# Tracing substitutions in a minibinder against a predicted thioesterase

The target is a predicted thioesterase from Pseudonocardiaceae.

Target sequence: MTVVETIEGSGSKLVEDDDCATRWGNEGLHVLSTPSILGSMEKVCVDLMAPKLEPGEMTVGVDVQLAHLAPTPKGDTVTFEVVMRRDGRTIDVEFVATDSRGTVVSKGTHKRAIINKDRFLAKLAAMA

Starting binder sequence: MKIRIEEKENEKKVFVGNWVFTFKKRGKNYALTAMQGRDLFNYSDYAFEALKYISKQTGKKYIPFAFPAEEEQ

This is the structural model for those sequences.
């Protein structure tokens, strides 16, 4: 039997220029890009997990399954609600993102791993 | 980078690395509607390749979002 801890929380992101499809070459499309949804969801997970980690630990994303269901214009806010289930060094995430009107913008699943930061950075430095 | 495509009437799935990018037809264009994958460290490279491929196939420059690009008349 594995020990599973459930962590629930939320975080919001104001849609700004750098979050929009225009950054990806779609001039005039000031709407939240699908890649930006992934990044914002990861940040919410990172922030929620940080106080629960040991010194020297961090989390990294391993995989994702994400559906982008509705557009969100620049200037609107997207709220990410996550449920994280920690089993040892593995974290399984379910998320739903909604806009200020309650419209579901995105939903999916995500997996994160708890790692040692110094060891991970050393591996990156050795990749040349 | 190797790219594999699965096509249906209104959908194209682009496989790049350990990722699948699902594009659905919205008017004359294809919009990115779903992503699934592993190796998030290299995500940006794989996403860029998938978007470049769809742009080439549709004649549109990079389609990085889930809703119709029909507003591009």
């Amino acid at each position: 039997m594995t020990v599973v801890e459930t962590i629930e929380g939320s975080g919001s992101k104001l849609v700004e220029d750098d979050d929009c499809a225009t950054r990806w070459g779609n001039e005039g499309l000031h709407v939240l890009s699908t890649p930006s949804i992934l990044g914002s969801m990861e940040k919410v997970c990172v922030d929620l997990m940080a106080p629960k980690l040991e010194p020297g630990e961090m989390t990294v994303g391993v995989d994702v399954q994400l559906a982008h269901l509705a557009p969100t214009p620049k200037g609107d806010t997207v709220t990410f609600e996550v449920v994280m289930r920690r089993d040892g060094r593995t974290i399984d995430v379910e998320f739903v993102a909604t806009d200020s009107r309650g419209t579901v913008v995105s939903k999916g699943t995500h997996k994160r791993a708890i790692i040692n930061k110094d060891r991970f950075l050393a591996k990156l430095a050795a990749m040349a | 980078m190797k790219i594999r495509i699965e096509e249906k009437e209104n959908e194209k799935k682009v496989f790049v690395g350990n990722w699948v990018f699902t594009f659905k037809k919205r008017g004359k264009n294809y919009a990115l509607t779903a992503m699934q994958g592993r190796d998030l460290f290299n995500y940006s490279d794989y996403a860029f390749e998938a978007l470049k491929y769809i742009s080439k196939q549709t004649g549109k420059k990079y389609i990085p979002f889930a809703f119709p690009a029909e507003e591009e008349q």

All structures here are modeled, and every effect on binding is a computed estimate that no experiment has tested.

## 1. Glutamate 72 to leucine

Once glutamate 72 becomes leucine, the predicted interaction stays about the same. The binder's Glu72 sits in a loop with no steady target contact, and Leu72 cannot be placed reliably. The starting design remains the template, the best design so far, on which the next mutant is built.

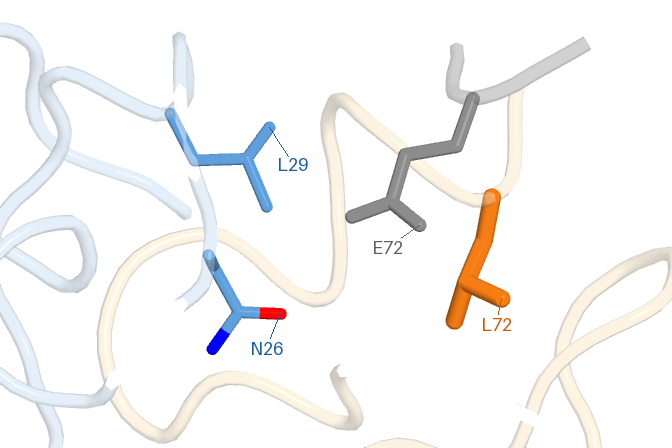
Glutamate 72 (gray) to leucine (orange), overlaid on the template's pose, with target Asn26 and Leu29 (blue). Only one of the repeated predictions is pictured each time, with dashes for its possible hydrogen bonds; the discussion ignores those that don't recur across predictions.

## 2. Leucine 51 to phenylalanine

Leucine 51 to phenylalanine reads as a gain for predicted binding. In the binder's first helix, Leu51 rests against target Trp24, while Phe51 keeps that contact and also reaches target Pro35. The broader aromatic ring probably covers this nonpolar patch better. This mutant becomes the template.

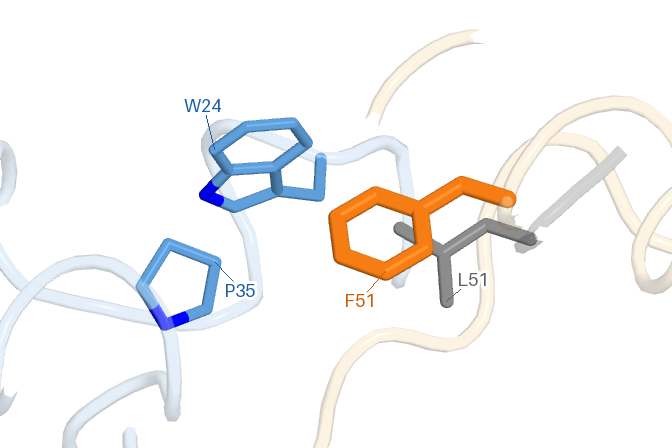
Leucine 51 to phenylalanine, with target Trp24 and Pro35.

## 3. Positions 34, 35 and 64

With alanine 34 to valine, methionine 35 to glutamine and proline 64 to valine, the binder is expected to hold the target far less firmly. In its fourth strand, Ala34 grazes target Leu66 and Ala67, while Met35 lies against target Thr34 and Leu38 and shares a backbone hydrogen bond with Leu66. Binder loop residue Pro64 meets target Trp24 and Pro35.

The mutant has no dependable pose. Added polarity or a looser loop could be responsible, but the effects cannot be separated. The template stays.

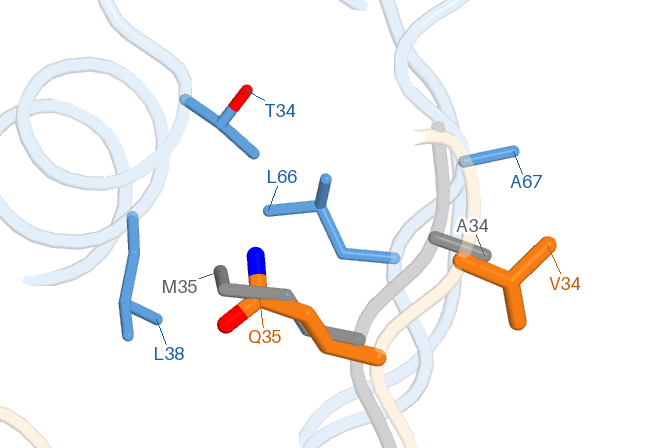
Methionine 35 to glutamine and alanine 34 to valine, overlaid on the template's pose, with target Thr34, Leu38, Leu66 and Ala67.

## 4. Alanine 47 to valine

Introduced into this template, alanine 47 to valine impairs predicted binding. Ala47, in the binder's first helix, has no steady partner. Val47 touches target Trp24, but the backbone hydrogen bond from binder Tyr62 to target Asn26 disappears. In this setting, the extra bulk may displace the neighboring loop. The mutant is set aside.

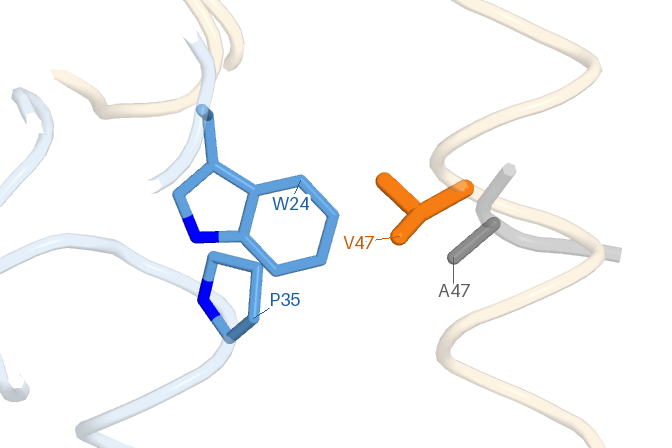
Alanine 47 to valine, with target Trp24 and Pro35.

## 5. Positions 37, 39 and 65

Against the template, the mutant combining glycine 37 to isoleucine, aspartate 39 to glutamate and phenylalanine 65 to isoleucine ranks far lower for predicted binding. Binder Gly37, in the fourth strand, and Asp39, just beyond it, pair their backbones with target Val64 and Val62, respectively. Binder loop residue Phe65 touches target Leu29. A branched side chain replacing glycine might crowd the strand pairing, but the new pose is uncertain and no substitution is isolated. None is kept.

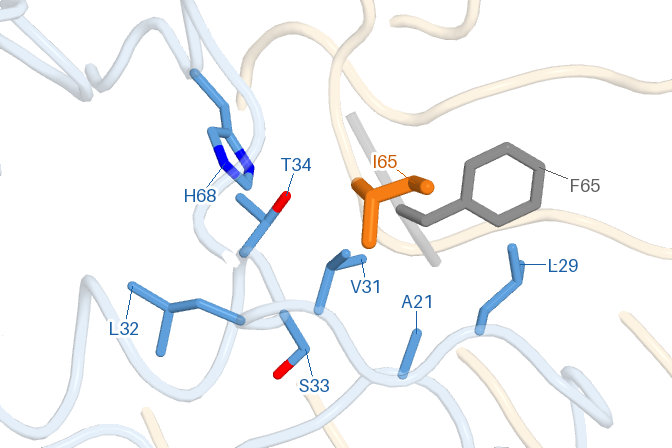
Phenylalanine 65 to isoleucine, with target residues including Ala21, Leu29 and Val31.

## 6. Phenylalanine 41 to tryptophan

Taken on its own, phenylalanine 41 to tryptophan appears to disfavor binding in the model. Binder loop residue Phe41 nestles against target Phe120 and Leu124. Tryptophan may be too large for this hydrophobic spot, although its placement is unresolved. The template is unchanged.

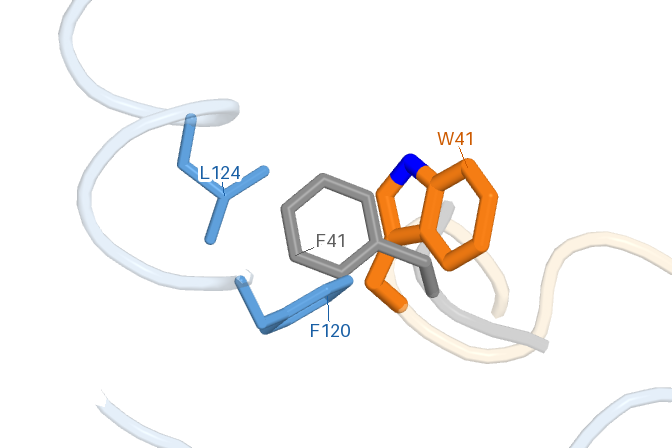
Phenylalanine 41 to tryptophan, with target Phe120 and Leu124.

## 7. Arginine 38 to phenylalanine

Once arginine 38 becomes phenylalanine, the predicted interaction weakens sharply. Arg38, in the binder's fourth strand, lies against target Asp63, whereas Phe38 has no reliable placement. A positive side chain plausibly suits that acidic neighbor better than a nonpolar ring. Arginine stays.

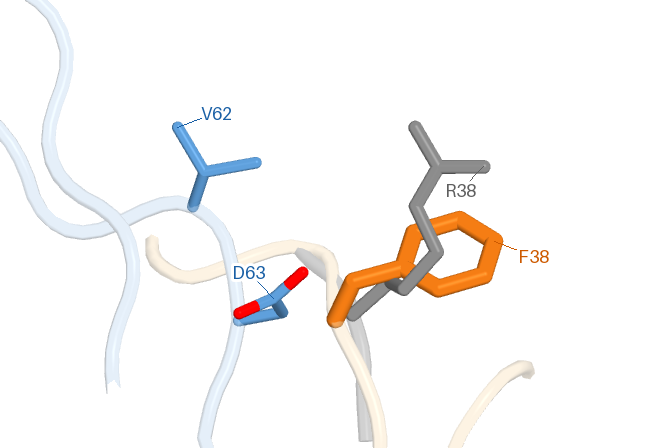
Arginine 38 to phenylalanine, overlaid on the template's pose, with target Val62 and Asp63.

## 8. Positions 41, 62 and 64

Together, phenylalanine 41 to tryptophan, tyrosine 62 to leucine and proline 64 to lysine amount to a large loss for predicted binding. All lie in binder loops. Phe41 meets target Phe120 and Leu124, Tyr62 leans on target Trp24 and makes backbone hydrogen bonds to it and Asn26, and Pro64 touches target Trp24 and Pro35.

The new contacts are uncertain. The drop exceeds that for Trp41 alone, suggesting that at least one of the other substitutions adds harm. The template stands.

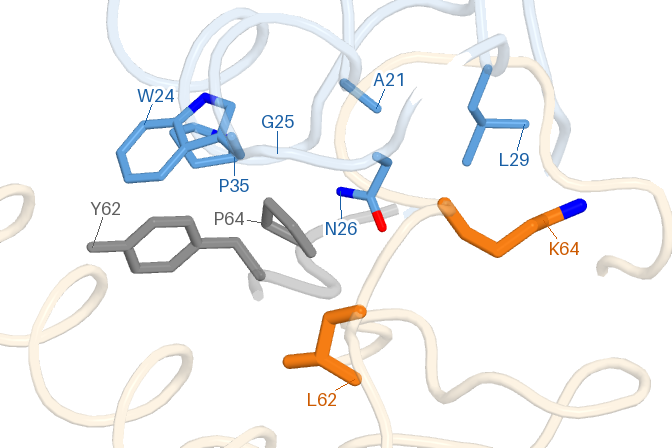
Tyrosine 62 to leucine and proline 64 to lysine, overlaid on the template's pose, with target residues including Trp24, Asn26 and Pro35.

## 9. Aspartate 39 to tyrosine

With aspartate 39 to tyrosine, the binder is predicted to hold the target much less firmly. Its Asp39 forms a backbone hydrogen bond with target Val62, and the mutant yields no trustworthy pose. Tyrosine has the same backbone atoms, so that contact alone does not explain the loss. Aspartate is retained.

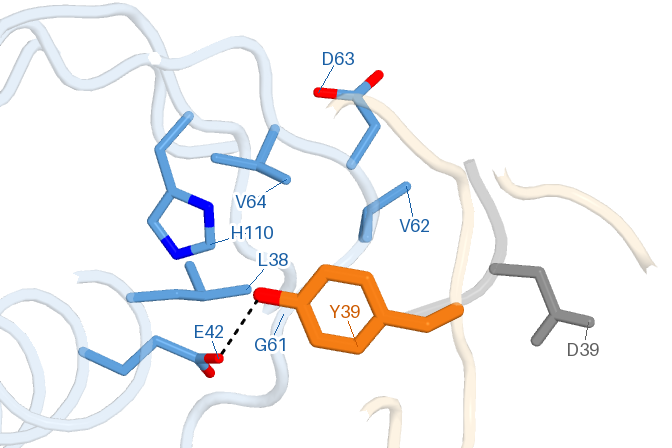
Aspartate 39 to tyrosine, with target residues including Glu42, Val62 and His110.

## 10. Positions 47, 63 and 66

Introduced together, alanine 47 to valine, isoleucine 63 to tyrosine and alanine 66 to proline improve predicted binding. Binder Val47 reaches target Pro35, where alanine had no steady contact. In the binder's loop, Ile63 only brushes target Asn26, whereas Tyr63 settles against target Leu29. Pro66 keeps alanine's contact with target His68 and adds Ala70.

Elsewhere, binder Trp19, Phe41 and Pro64 gain target Leu38, Val60 and Asn26, respectively, while binder Leu40, Phe41 and Phe51 lose target Leu38, Leu124 and Trp24. Since Val47 alone is unfavorable, the gain probably depends on the loop substitutions, perhaps through fuller packing and a stiffer backbone. All three enter the template.

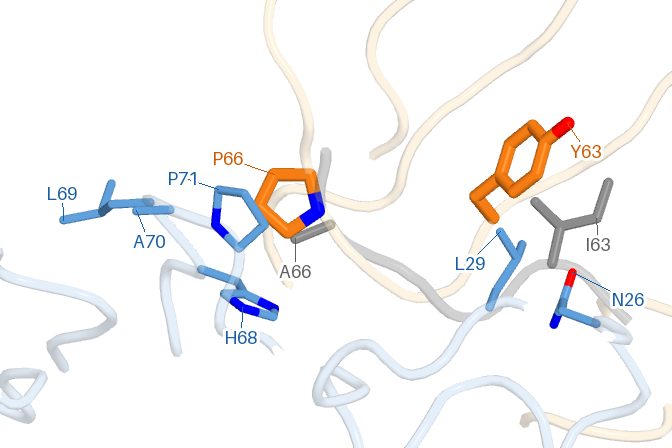
Alanine 66 to proline and isoleucine 63 to tyrosine, with target residues including Leu29, His68 and Ala70.

## 11. Positions 37, 48 and 65

Compared with the template, the mutant carrying glycine 37 to methionine, phenylalanine 48 to isoleucine and phenylalanine 65 to arginine ranks far lower for computed binding. Binder Gly37 pairs with the backbone of target Val64, helical Phe48 touches target Trp24, and Phe65 covers target Ala21, Leu29 and Val31. A charge on that nonpolar patch could be costly, but with simultaneous changes and no settled pose the cause stays open. All are discarded.

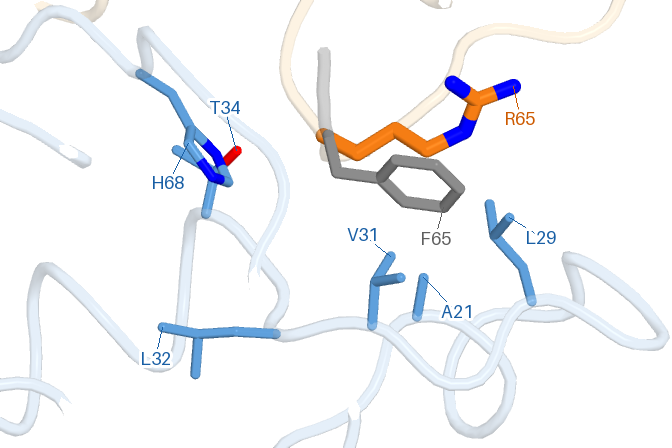
Phenylalanine 65 to arginine, with target residues including Ala21, Leu29 and Val31.

## 12. Positions 35 and 36

Taken as a pair, methionine 35 to valine and glutamine 36 to phenylalanine appear to strongly disfavor modeled binding. In the binder's fourth strand, Met35 contacts target Thr34, Leu38 and Leu66, and Gln36 lies alongside target Gln65. Valine may lack methionine's reach, or phenylalanine may suit a polar neighbor poorly, but the mutant's pose is too uncertain to tell. Neither is kept.

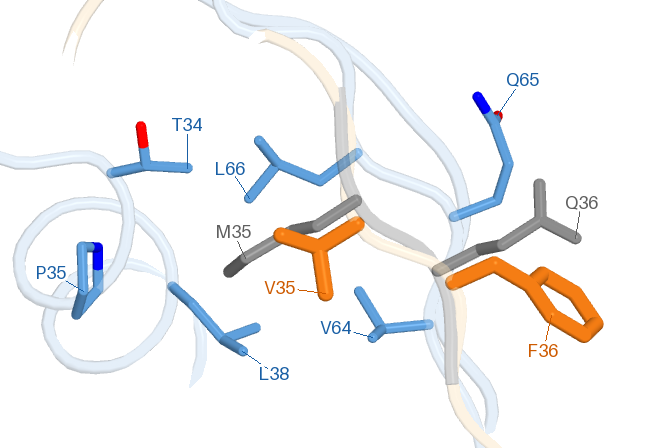
Methionine 35 to valine and glutamine 36 to phenylalanine, with target residues including Thr34, Leu38, Gln65 and Leu66.

## 13. Phenylalanine 65 to serine

Once phenylalanine 65 becomes serine, the computed interaction weakens. The binder's ring covers target Ala21, Leu29 and Val31, while serine merely skims target Val31 through Thr34 and His68, probably leaving the hydrophobic patch underfilled. Binder Tyr63 replaces Pro64 against target Asn26, and binder Phe41 loses target Val60. The template keeps phenylalanine.

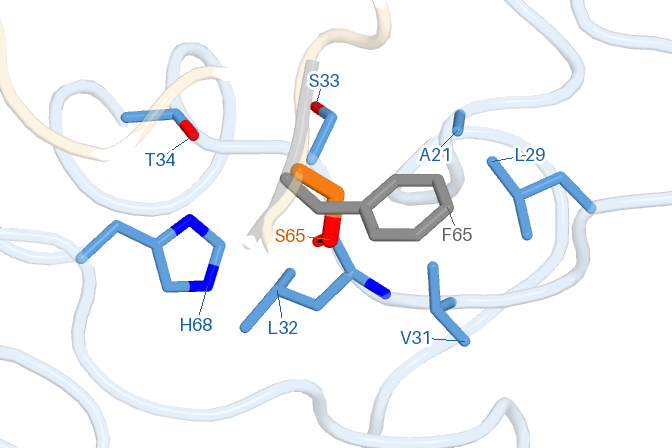
Phenylalanine 65 to serine, with target residues including Ala21, Leu29, Val31 and His68.

## 14. Arginine 38 to tyrosine

Arginine 38 to tyrosine comes out as a loss for predicted binding. Binder Tyr38 still touches target Asp63, though binder Pro64 loses target Asn26. Both aromatic replacements fare worse than arginine, which supports, without proving, a preference for positive charge here. The template is unchanged.

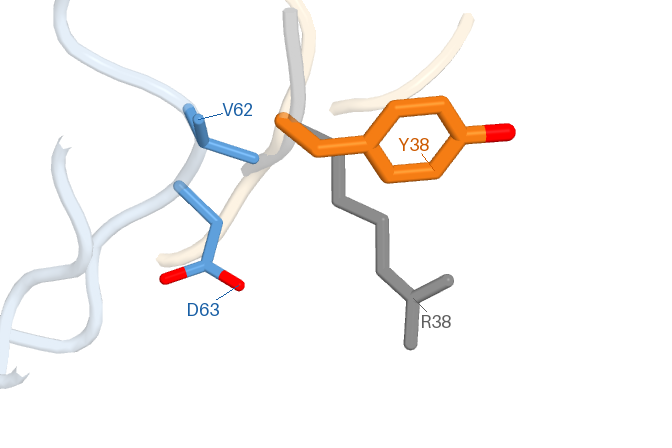
Arginine 38 to tyrosine, with target Val62 and Asp63.

## 15. Serine 44 to glutamate

With serine 44 to glutamate, the binder is expected to hold the target more firmly. Ser44, in its first helix, has no steady partner. The longer, negative Glu44 forms a salt bridge with target Arg23 and rests against Trp24, which likely explains the gain.

Binder Phe41 also trades target Val60 for Leu124, and binder Pro66 gains target Leu69, while binder Met35 and Leu40 lose target Leu38 and Val62, respectively. This mutant becomes the template.

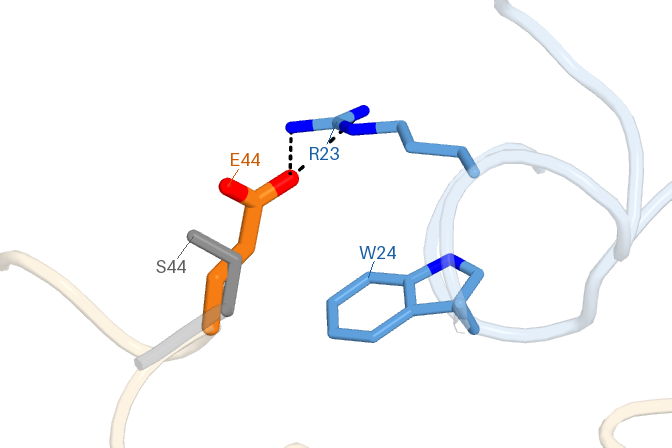
Serine 44 to glutamate, with target Arg23 and Trp24.

## 16. Positions 30 and 33

Introduced into the binder's fourth strand, tyrosine 30 to tryptophan and threonine 33 to valine improve predicted binding. Neither ring at position 30 steadily touches the target, Val33 keeps threonine's backbone hydrogen bond with target His68, and binder Phe41 loses target Leu124. These contacts do not explain the gain. Both substitutions are carried forward.

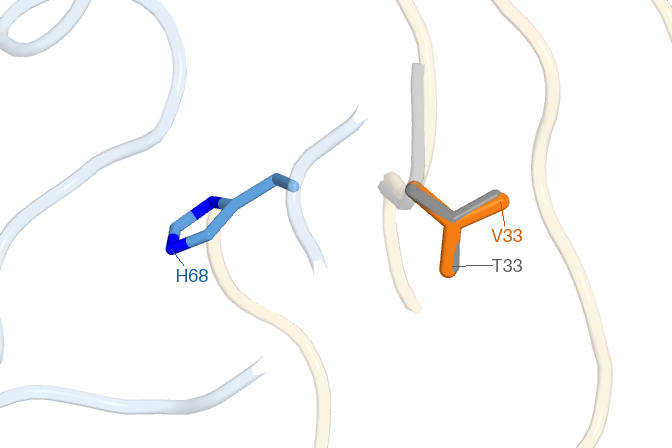
Threonine 33 to valine, with target His68.

## 17. Tyrosine 43 to valine

Set against the template, the tyrosine 43 to valine mutant ranks far lower for predicted binding. From the binder's first helix, Tyr43 hydrogen-bonds to the backbone of target Pro35 and Gly39 and presses against Pro35 and Leu38. Val43 retains only Leu38, which binder Met35 also regains. Losing both the ring's reach and its hydroxyl probably accounts for the drop. Tyrosine stays.

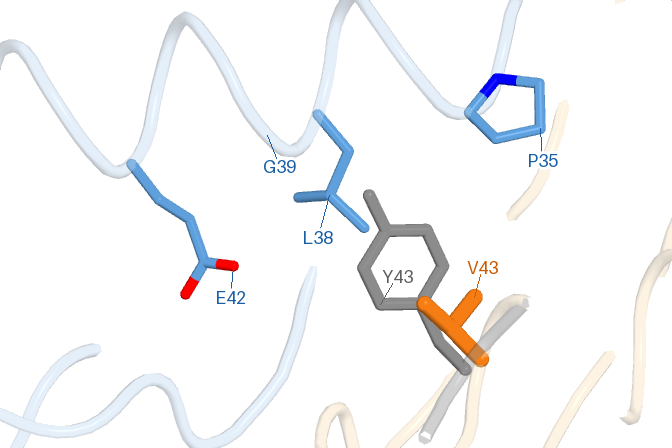
Tyrosine 43 to valine, with target Pro35, Leu38, Gly39 and Glu42.

## What this target wants from a binder

The best design is mutant 16, predicted to bind far better than the start. It carries Trp30, Val33, Glu44, Val47, Phe51, Tyr63 and Pro66.

Final binder sequence: MKIRIEEKENEKKVFVGNWVFTFKKRGKNWALVAMQGRDLFNYEDYVFEAFKYISKQTGKKYYPFPFPAEEEQ

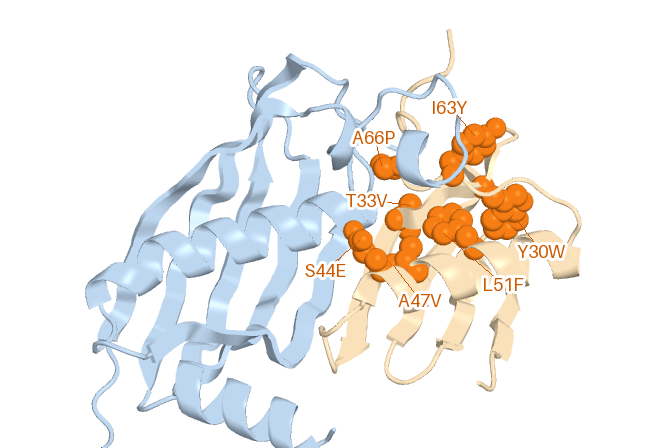
The final complex, with the target pale blue, the binder pale orange and side chains that differ from the start as orange spheres.

The predictions favor a binder strand whose backbone pairs, at positions 33, 35, 37 and 39, with target His68, Leu66, Val64 and Val62, and which sets a positive Arg38 beside target Asp63. In the binder's helix, they favor Tyr43's ring and hydroxyl at target Pro35 and Gly39, and an acidic Glu44 facing target Arg23. Aromatic Phe51 helps when introduced, though it has no steady target contact in the final model. In the binder's last loop, they favor a large hydrophobic Phe65 over target Ala21, Leu29 and Val31, with Tyr63 and Pro66 supported only as a group with Val47.

The predictions argue against aromatic rings at binder position 38, tyrosine at 39, tryptophan at 41, small side chains at 43 or 65, and Val47 on its own. They also favor keeping Met35, Gly37 and Pro64, although these are only ever replaced alongside other residues.